# An antibody Fv against phosphoribosyl-AMP cyclohydrolase

The surface this antibody covers on phosphoribosyl-AMP cyclohydrolase from Methanococcoides burtonii comprises a helix and the turn after it, a neighbouring strand, and the acidic N-terminal segment.

Target sequence: MIDLDTLKFDGNGLIGAIAQDNRTGEVLMFAFMNREALEKTIETGIAHYWSRSRQKLWKKGESSGHMQKVHELLIDCDMDAIILKISQEGGACHTGYRSCFYRNIEGDVVGEKVFDPADVY

Starting Fv: VH: EVQLVQSGAEVKKPGSSVKVSCKASGGLFQYFAISWVRQAPGQGLEWMGVISIISGTTNYAQKFQGRVTITADESTSTAYMELSSLRSEDTAVYYCARDRPGSKSPFVYSYWGQGTLVTVSS VL: NFMLTQPHSVSESPGKTVTISCTRSSGSIGSNPVQWYQQRPGSAPTTVIYDNSNRPSGVPDRFSGSIDSSSNSASLTISGLKTEDEADYYCQSSDDSGKIAVFGGGTKLTVL

In silico complex, binder last:
Amino acid sequence: MIDLDTLKFDGNGLIGAIAQDNRTGEVLMFAFMNREALEKTIETGIAHYWSRSRQKLWKKGESSGHMQKVHELLIDCDMDAIILKISQEGGACHTGYRSCFYRNIEGDVVGEKVFDPADVY
Amino acid sequence: EVQLVQSGAEVKKPGSSVKVSCKASGGLFQYFAISWVRQAPGQGLEWMGVISIISGTTNYAQKFQGRVTITADESTSTAYMELSSLRSEDTAVYYCARDRPGSKSPFVYSYWGQGTLVTVSS
Amino acid sequence: NFMLTQPHSVSESPGKTVTISCTRSSGSIGSNPVQWYQQRPGSAPTTVIYDNSNRPSGVPDRFSGSIDSSSNSASLTISGLKTEDEADYYCQSSDDSGKIAVFGGGTKLTVL
């Protein structure tokens, strides 16, 4: 594995991360990681992110039970972005969709709704 | 939960071989290195070797070069240590240990297996 | 290559402070981070200090680690000594190439 110090974290100590369905290839969400979140993700095999709004470590699915089990990490050619290849039950989005990318640029819903948020939250 | 669970105790004859397994759960197995460390009765910890899982690269202590083989199977998240041409001096508890991820300074063991007693007796 | 030399045994009374040394035979102690492991009889080692001075979660702050370039050594210090601290302690570092690990000979701590 590469030295994690070679990754290019931005001026706030963050790197962009894409969660991608390991089986289907579907892009499920985009979030940020700091060094600690990345280390926890590798150490546990469960996706951890950094919440910019709350300024704290965020273990994805800890409250909802929709954990993201990580299978593989890919880094881009510039060393400034990460793909997490994950599996999860349910959806990545709090709105009930499988993917947080459920609208096209014209505003139409094109994604699959897989749960009712009222039944989880 | 991160765990390293090793195979059970073994009794071996001199001149034979032993293969000890170390099954990892939790964490991204392919991104770790697994070291093997043994401890003879009443003695200290003795480092035997390491495998970097994703590359398959191994390094062995000179003392064990030619007798030890360390391997891994990503599909079962299991590392193995095989020691051949066993002698009575090889009687020891054999530990696997997991290195921390992605550091310039390797060999920081946060997790250890429970140990496997190998007894070599004639 | 180099050796890490520890005292064979140390002892001290409950409530006191003990320091266990780890001296590197050649090259600089500061070249590679030092770890410290605690091992109770019949148990696997556990980490009490990593990267010279950091404590893993769950390790009491009465455990501390340091390095000293002038004596070319690392030290594990246990303050407020408790009977449960009675164990074997090992220092460990890597070689300068990063290919092998080097353990000290171990120190038996007795709490009287």

Numbering is sequential along each chain, and antibody residues are marked heavy or light. At the start, heavy CDR-H1 lies across target Ile42, Glu43 and Thr44 and the strand from Val70 to Leu73, while heavy CDR-H3 reaches the helix and target Asp3 and Asp5.

Every structure and effect on binding here is computed by a predictive model, not measured. Each mutant is made from, and compared with, the best design so far, called the parent.

## CDR-H3 and the start of CDR-H1

Problem: What does heavy Arg100 to Tyr do?

Solution: Predicted binding is about the same, so the parent stays. The arginine has no steady target contact, whereas tyrosine lies against target Glu39 and hydrogen-bonds to it. The added contacts bring no evident benefit.

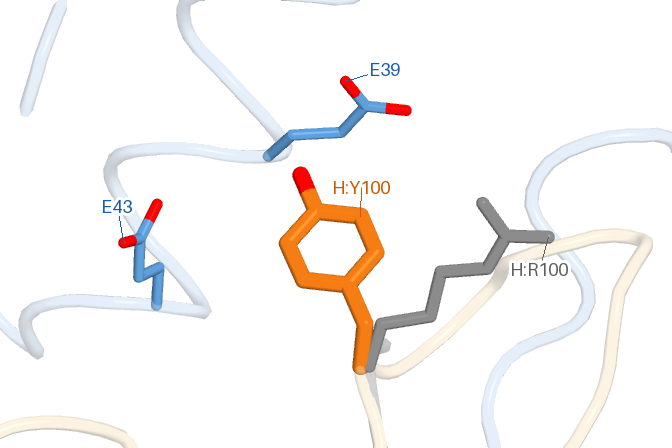
Heavy Arg100 to Tyr near target Glu39 and Glu43, with the old side chain gray, the new one orange and target residues blue. Each close-up shows one of several predicted models, with close polar atoms joined by dashes; only those that persist from model to model count as bonds in the text.

Problem: How does heavy Leu28 to Met fare?

Solution: Predicted binding is slightly stronger, and this mutant becomes the parent. Methionine keeps the backbone hydrogen bond to target Ile42 and the packing against Ile42, Val70, His71 and Leu73, trading Gly45 for Glu72. Its flexibility may help the loop settle, as heavy Gly27 gains a backbone bond to target Glu43.

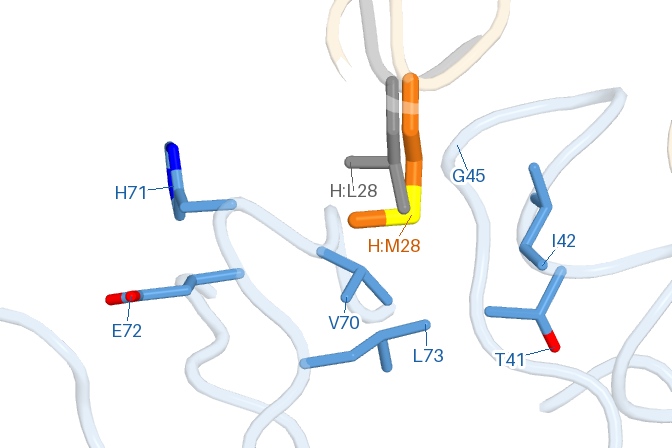
Heavy Leu28 to Met among target Ile42, Val70, His71 and Leu73.

Problem: What follows from heavy Ser103 to Lys?

Solution: The substitution is predicted to be harmless, without a gain, and is not kept. Serine only grazes target Asp3, Leu4 and Arg35. Lysine rests against Asp3, and heavy Lys104 gains a salt bridge to target Asp5, but heavy Gly27 loses its bond to target Glu43. These changes may cancel.

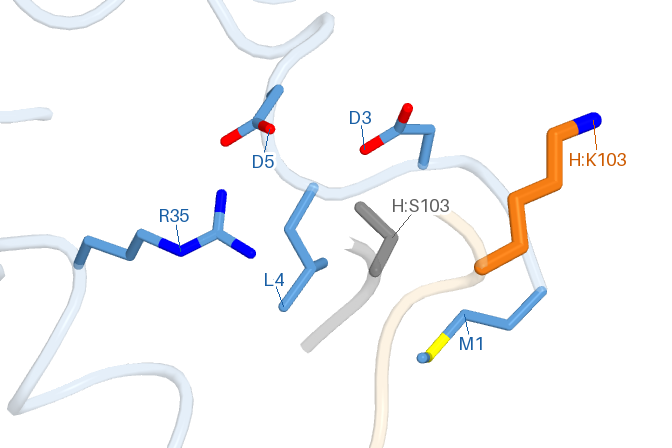
Heavy Ser103 to Lys beside target Asp3, Leu4, Asp5 and Arg35.

Problem: What happens with heavy Gly27 to Phe?

Solution: This mutant is predicted to bind more weakly and is dropped. Glycine makes backbone hydrogen bonds with target Glu43 and Thr44, while phenylalanine merely leans on Glu43. A side chain probably prevents the two backbones from approaching closely.

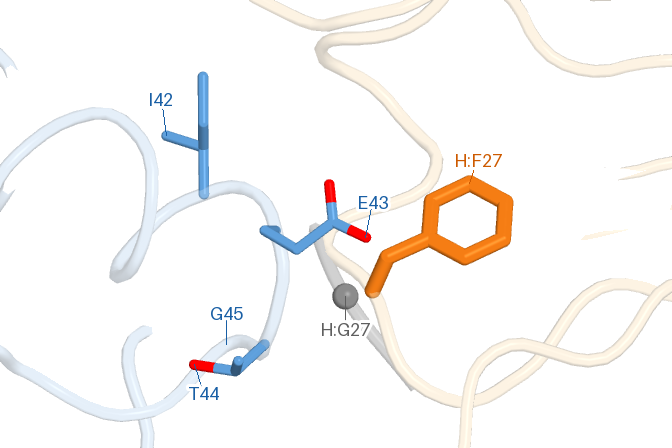
Heavy Gly27 to Phe beside target Glu43 and Thr44.

Problem: How does heavy Lys104 to Tyr affect binding?

Solution: Predicted binding is far weaker, and the parent stands. Lysine only brushes target Asp5 in this parent, yet the mutant cannot be placed confidently on the target. Losing a positive charge near an acidic segment may matter, though so light a contact does not explain the size of the effect.

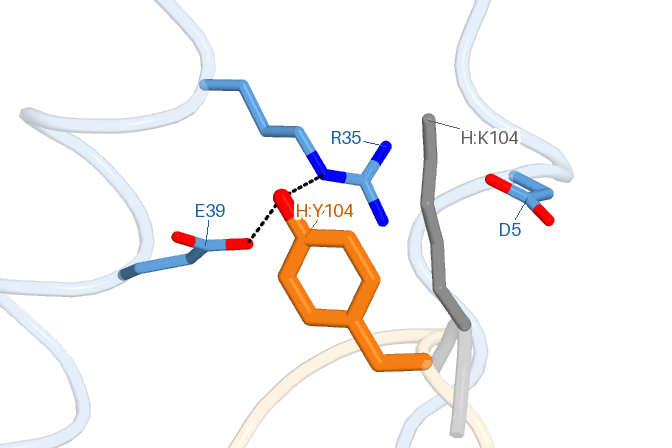
Heavy Lys104 to Tyr with target Asp5, Arg35 and Glu39.

## CDR-H1 across the helix and strand

Problem: What comes of heavy Phe32 to Asn?

Solution: It is predicted to weaken binding greatly and is discarded. The phenyl ring covers target Ile42 and Glu43, which small, polar asparagine probably cannot do. The mutant has no reliable modelled position, so its contacts are unknown.

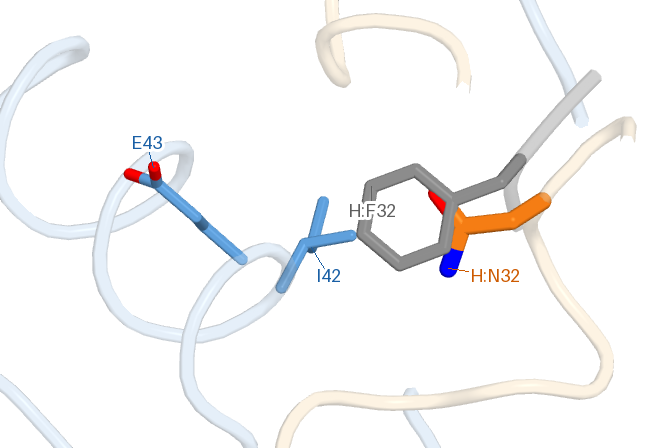
Heavy Phe32 to Asn with target Ile42 and Glu43.

Problem: What does heavy Met28 to Ile do?

Solution: The mutant is predicted to bind more tightly and becomes the parent. Isoleucine retains the backbone bond to target Ile42 and the packing on Ile42 and Val70, giving up His71, Glu72 and Leu73. The contacts alone do not explain the gain, but a stiffer, beta-branched side chain may fit this hydrophobic patch better.

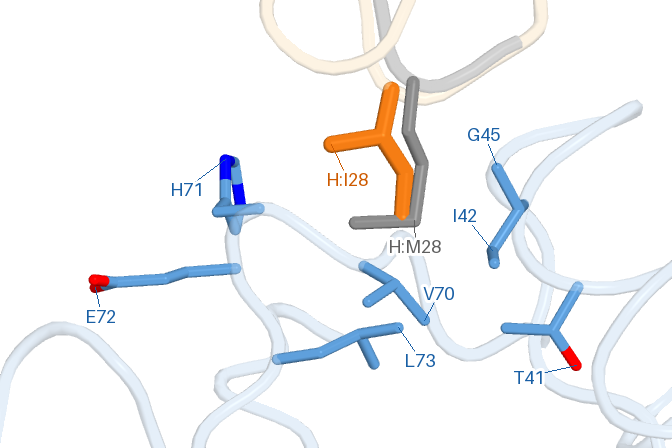
Heavy Met28 to Ile among target Ile42, Val70, His71 and Leu73.

Problem: How does heavy Gln30 to His fare?

Solution: Predicted binding is weaker, so glutamine stays. Its hydrogen bond to the backbone of target His71 gives way to one between histidine and target Glu72. Despite new contacts elsewhere, heavy Ile28 stops packing against target Ile42 and heavy Tyr111 loses its bond to target Glu43. Glutamine may keep the loop aligned with the strand.

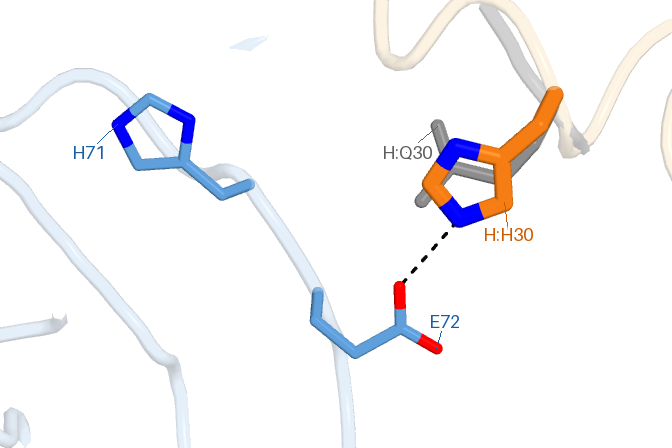
Heavy Gln30 to His beside target His71 and Glu72.

Problem: What follows from heavy Tyr31 to Leu?

Solution: This substitution is predicted to be helpful and is carried forward. Tyrosine touches target Met1, Ile42 and Leu73 and bonds to the Leu73 backbone, while leucine touches only Ile42. The smaller side chain may let its neighbours sit closer, since heavy Ile28 now reaches target Leu73 and heavy Pro101 reaches target Glu39 and Glu43.

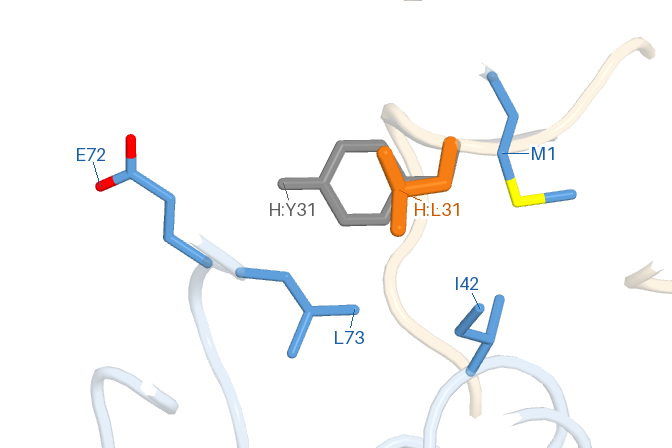
Heavy Tyr31 to Leu with target Met1, Ile42 and Leu73.

## The base of CDR-H3 and the light chain

Problem: What happens with heavy Arg98 to Asn?

Solution: Predicted binding is much weaker, and arginine is retained. It hydrogen-bonds to the backbone of target Glu43, whereas the shorter asparagine makes no lasting contact. Heavy Gly27 and Ile28 also lose backbone bonds to target Glu43 and Ile42, respectively, suggesting that arginine helps seat CDR-H1.

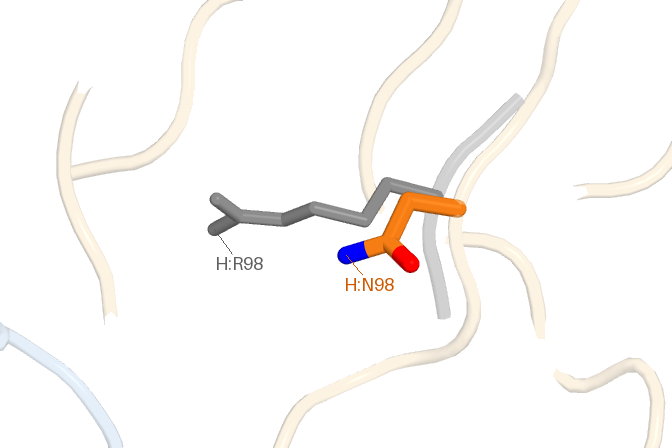
Heavy Arg98 to Asn, with the parent overlaid on the mutant's pose and no target residue near enough to draw.

Problem: How does light Ser31 to Lys affect binding?

Solution: Predicted binding is essentially unchanged, and the parent stays. Neither residue steadily touches the target, which probably explains the indifference, although heavy Lys104 loses its salt bridge to target Asp3.

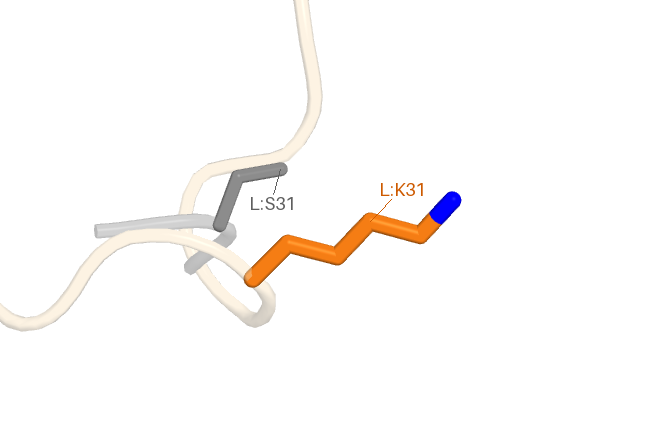
Light Ser31 to Lys, with no target residue near enough to draw.

## Around the end of the target helix

Problem: What comes of heavy Phe32 to Lys?

Solution: It is predicted to be very harmful and is not kept. The ring that lies against target Ile42 and Glu43 is gone, and no dependable pose emerges. Although Glu43 is acidic, this spot appears to need nonpolar cover more than an opposite charge.

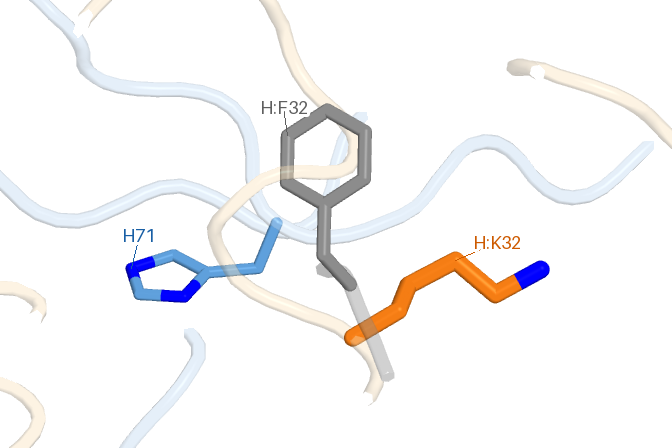
Heavy Phe32 to Lys with target His71, the parent overlaid on the mutant's pose.

Problem: What does heavy Arg98 to Lys do?

Solution: The mutant is predicted to bind far more weakly and is dropped. Its placement is uncertain, so the fate of the bond to the target Glu43 backbone is unknown. Charge alone seems insufficient, and arginine's reach and flat, hydrogen-donating guanidinium group probably matter.

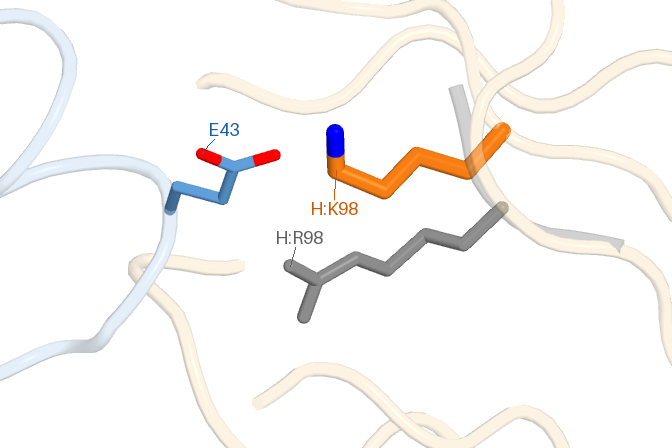
Heavy Arg98 to Lys with target Glu43.

Problem: How does heavy Gly27 to Ile fare?

Solution: Predicted binding is far weaker, so glycine remains. The parent's backbone bonds to target Glu43 and Thr44 have no confidently modelled counterpart in the mutant. As with phenylalanine, added bulk may crowd the helix end or disfavor the loop's shape.

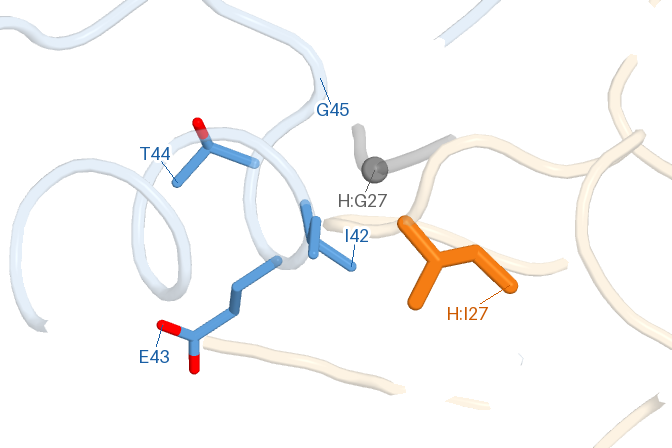
Heavy Gly27 to Ile with target Glu43, Thr44 and Gly45.

Problem: What follows from heavy Phe32 to Tyr?

Solution: The substitution is predicted to weaken binding sharply and is set aside. Tyrosine still touches target Ile42 and adds hydrogen bonds to the Ile42 and Glu43 backbone, but no longer packs against Glu43. Heavy Val2, Pro101 and Lys104 also lose contacts, so accommodating the hydroxyl may shift the wider interface.

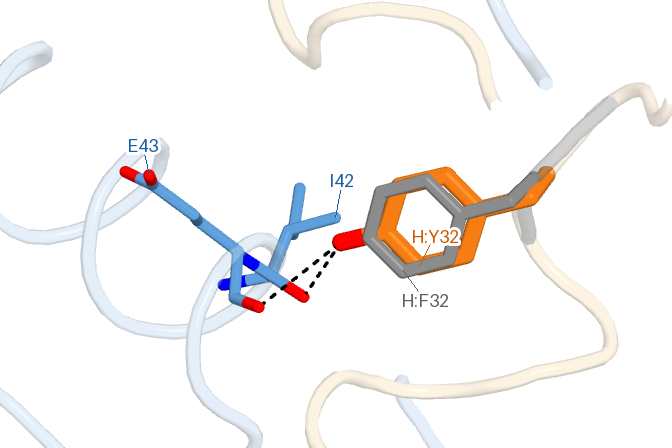
Heavy Phe32 to Tyr beside target Ile42 and Glu43.

## The acidic segment and the hydrophobic patch

Problem: What happens with heavy Lys104 to His?

Solution: Much weaker binding is predicted, and the parent stands. Lysine in this parent forms salt bridges with target Asp3 and Asp5, while histidine offers only a hydrogen bond to Asp5. Heavy Pro101 and Gly102 also lose helix contacts. Shorter and mostly neutral, histidine probably suits the aspartates poorly.

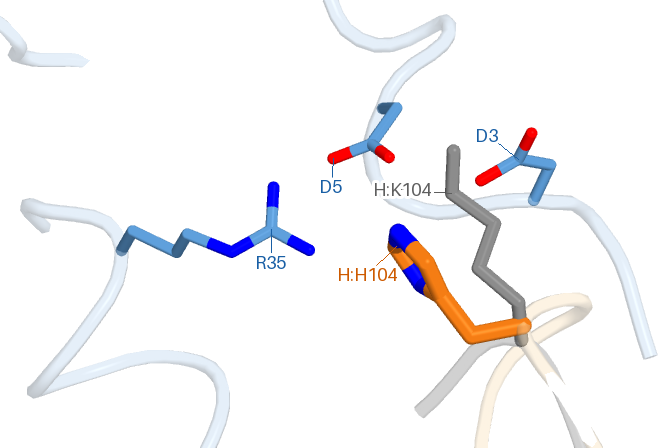
Heavy Lys104 to His with target Asp3, Asp5 and Arg35.

Problem: How does heavy Ile28 to Leu affect binding?

Solution: This mutant is predicted to bind far more weakly, so isoleucine stays. Leucine keeps the contacts with target Ile42, Val70 and Leu73 and adds His71, so local contacts do not explain the drop. Its different branching may displace CDR-H3, where heavy Pro101, Gly102 and Tyr111 lose contacts with the helix.

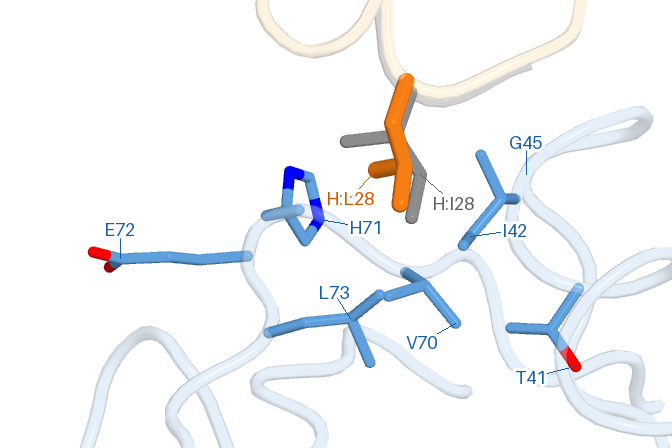
Heavy Ile28 to Leu among target Ile42, Val70, His71 and Leu73.

## The whole interface

The best design carries heavy Leu28 to Ile, reached through methionine, and heavy Tyr31 to Leu. Its predicted binding is far stronger than that of the starting Fv, and its interface is modelled with moderate confidence.

Final Fv: VH: EVQLVQSGAEVKKPGSSVKVSCKASGGIFQLFAISWVRQAPGQGLEWMGVISIISGTTNYAQKFQGRVTITADESTSTAYMELSSLRSEDTAVYYCARDRPGSKSPFVYSYWGQGTLVTVSS VL: NFMLTQPHSVSESPGKTVTISCTRSSGSIGSNPVQWYQQRPGSAPTTVIYDNSNRPSGVPDRFSGSIDSSSNSASLTISGLKTEDEADYYCQSSDDSGKIAVFGGGTKLTVL

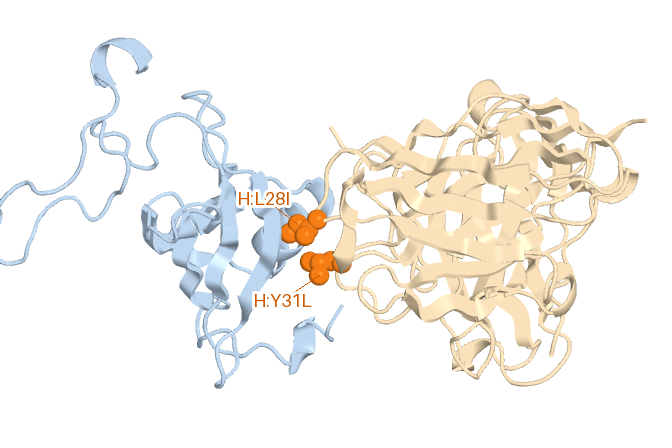
The final complex, with the target pale blue, the antibody pale orange and the side chains that differ from the start as orange spheres.

The predictions favor nonpolar cover around target Ile42: isoleucine at heavy 28, which also reaches target Val70 and Leu73, leucine at heavy 31 and phenylalanine at heavy 32. Around this core, they favor hydrogen bonds to the target backbone from heavy Gly27, Gln30 and Arg98, and the positive charge of heavy Lys104 beside target Asp3 and Asp5.

They disfavor bulk at heavy 27, polar or charged groups at heavy 32, histidine at heavy 30 and aromatic rings at heavy 104. Even conservative swaps, such as leucine at heavy 28, tyrosine at heavy 32 or lysine at heavy 98, are predicted to be very harmful. In these models, side-chain shape appears to count for more than extra contacts.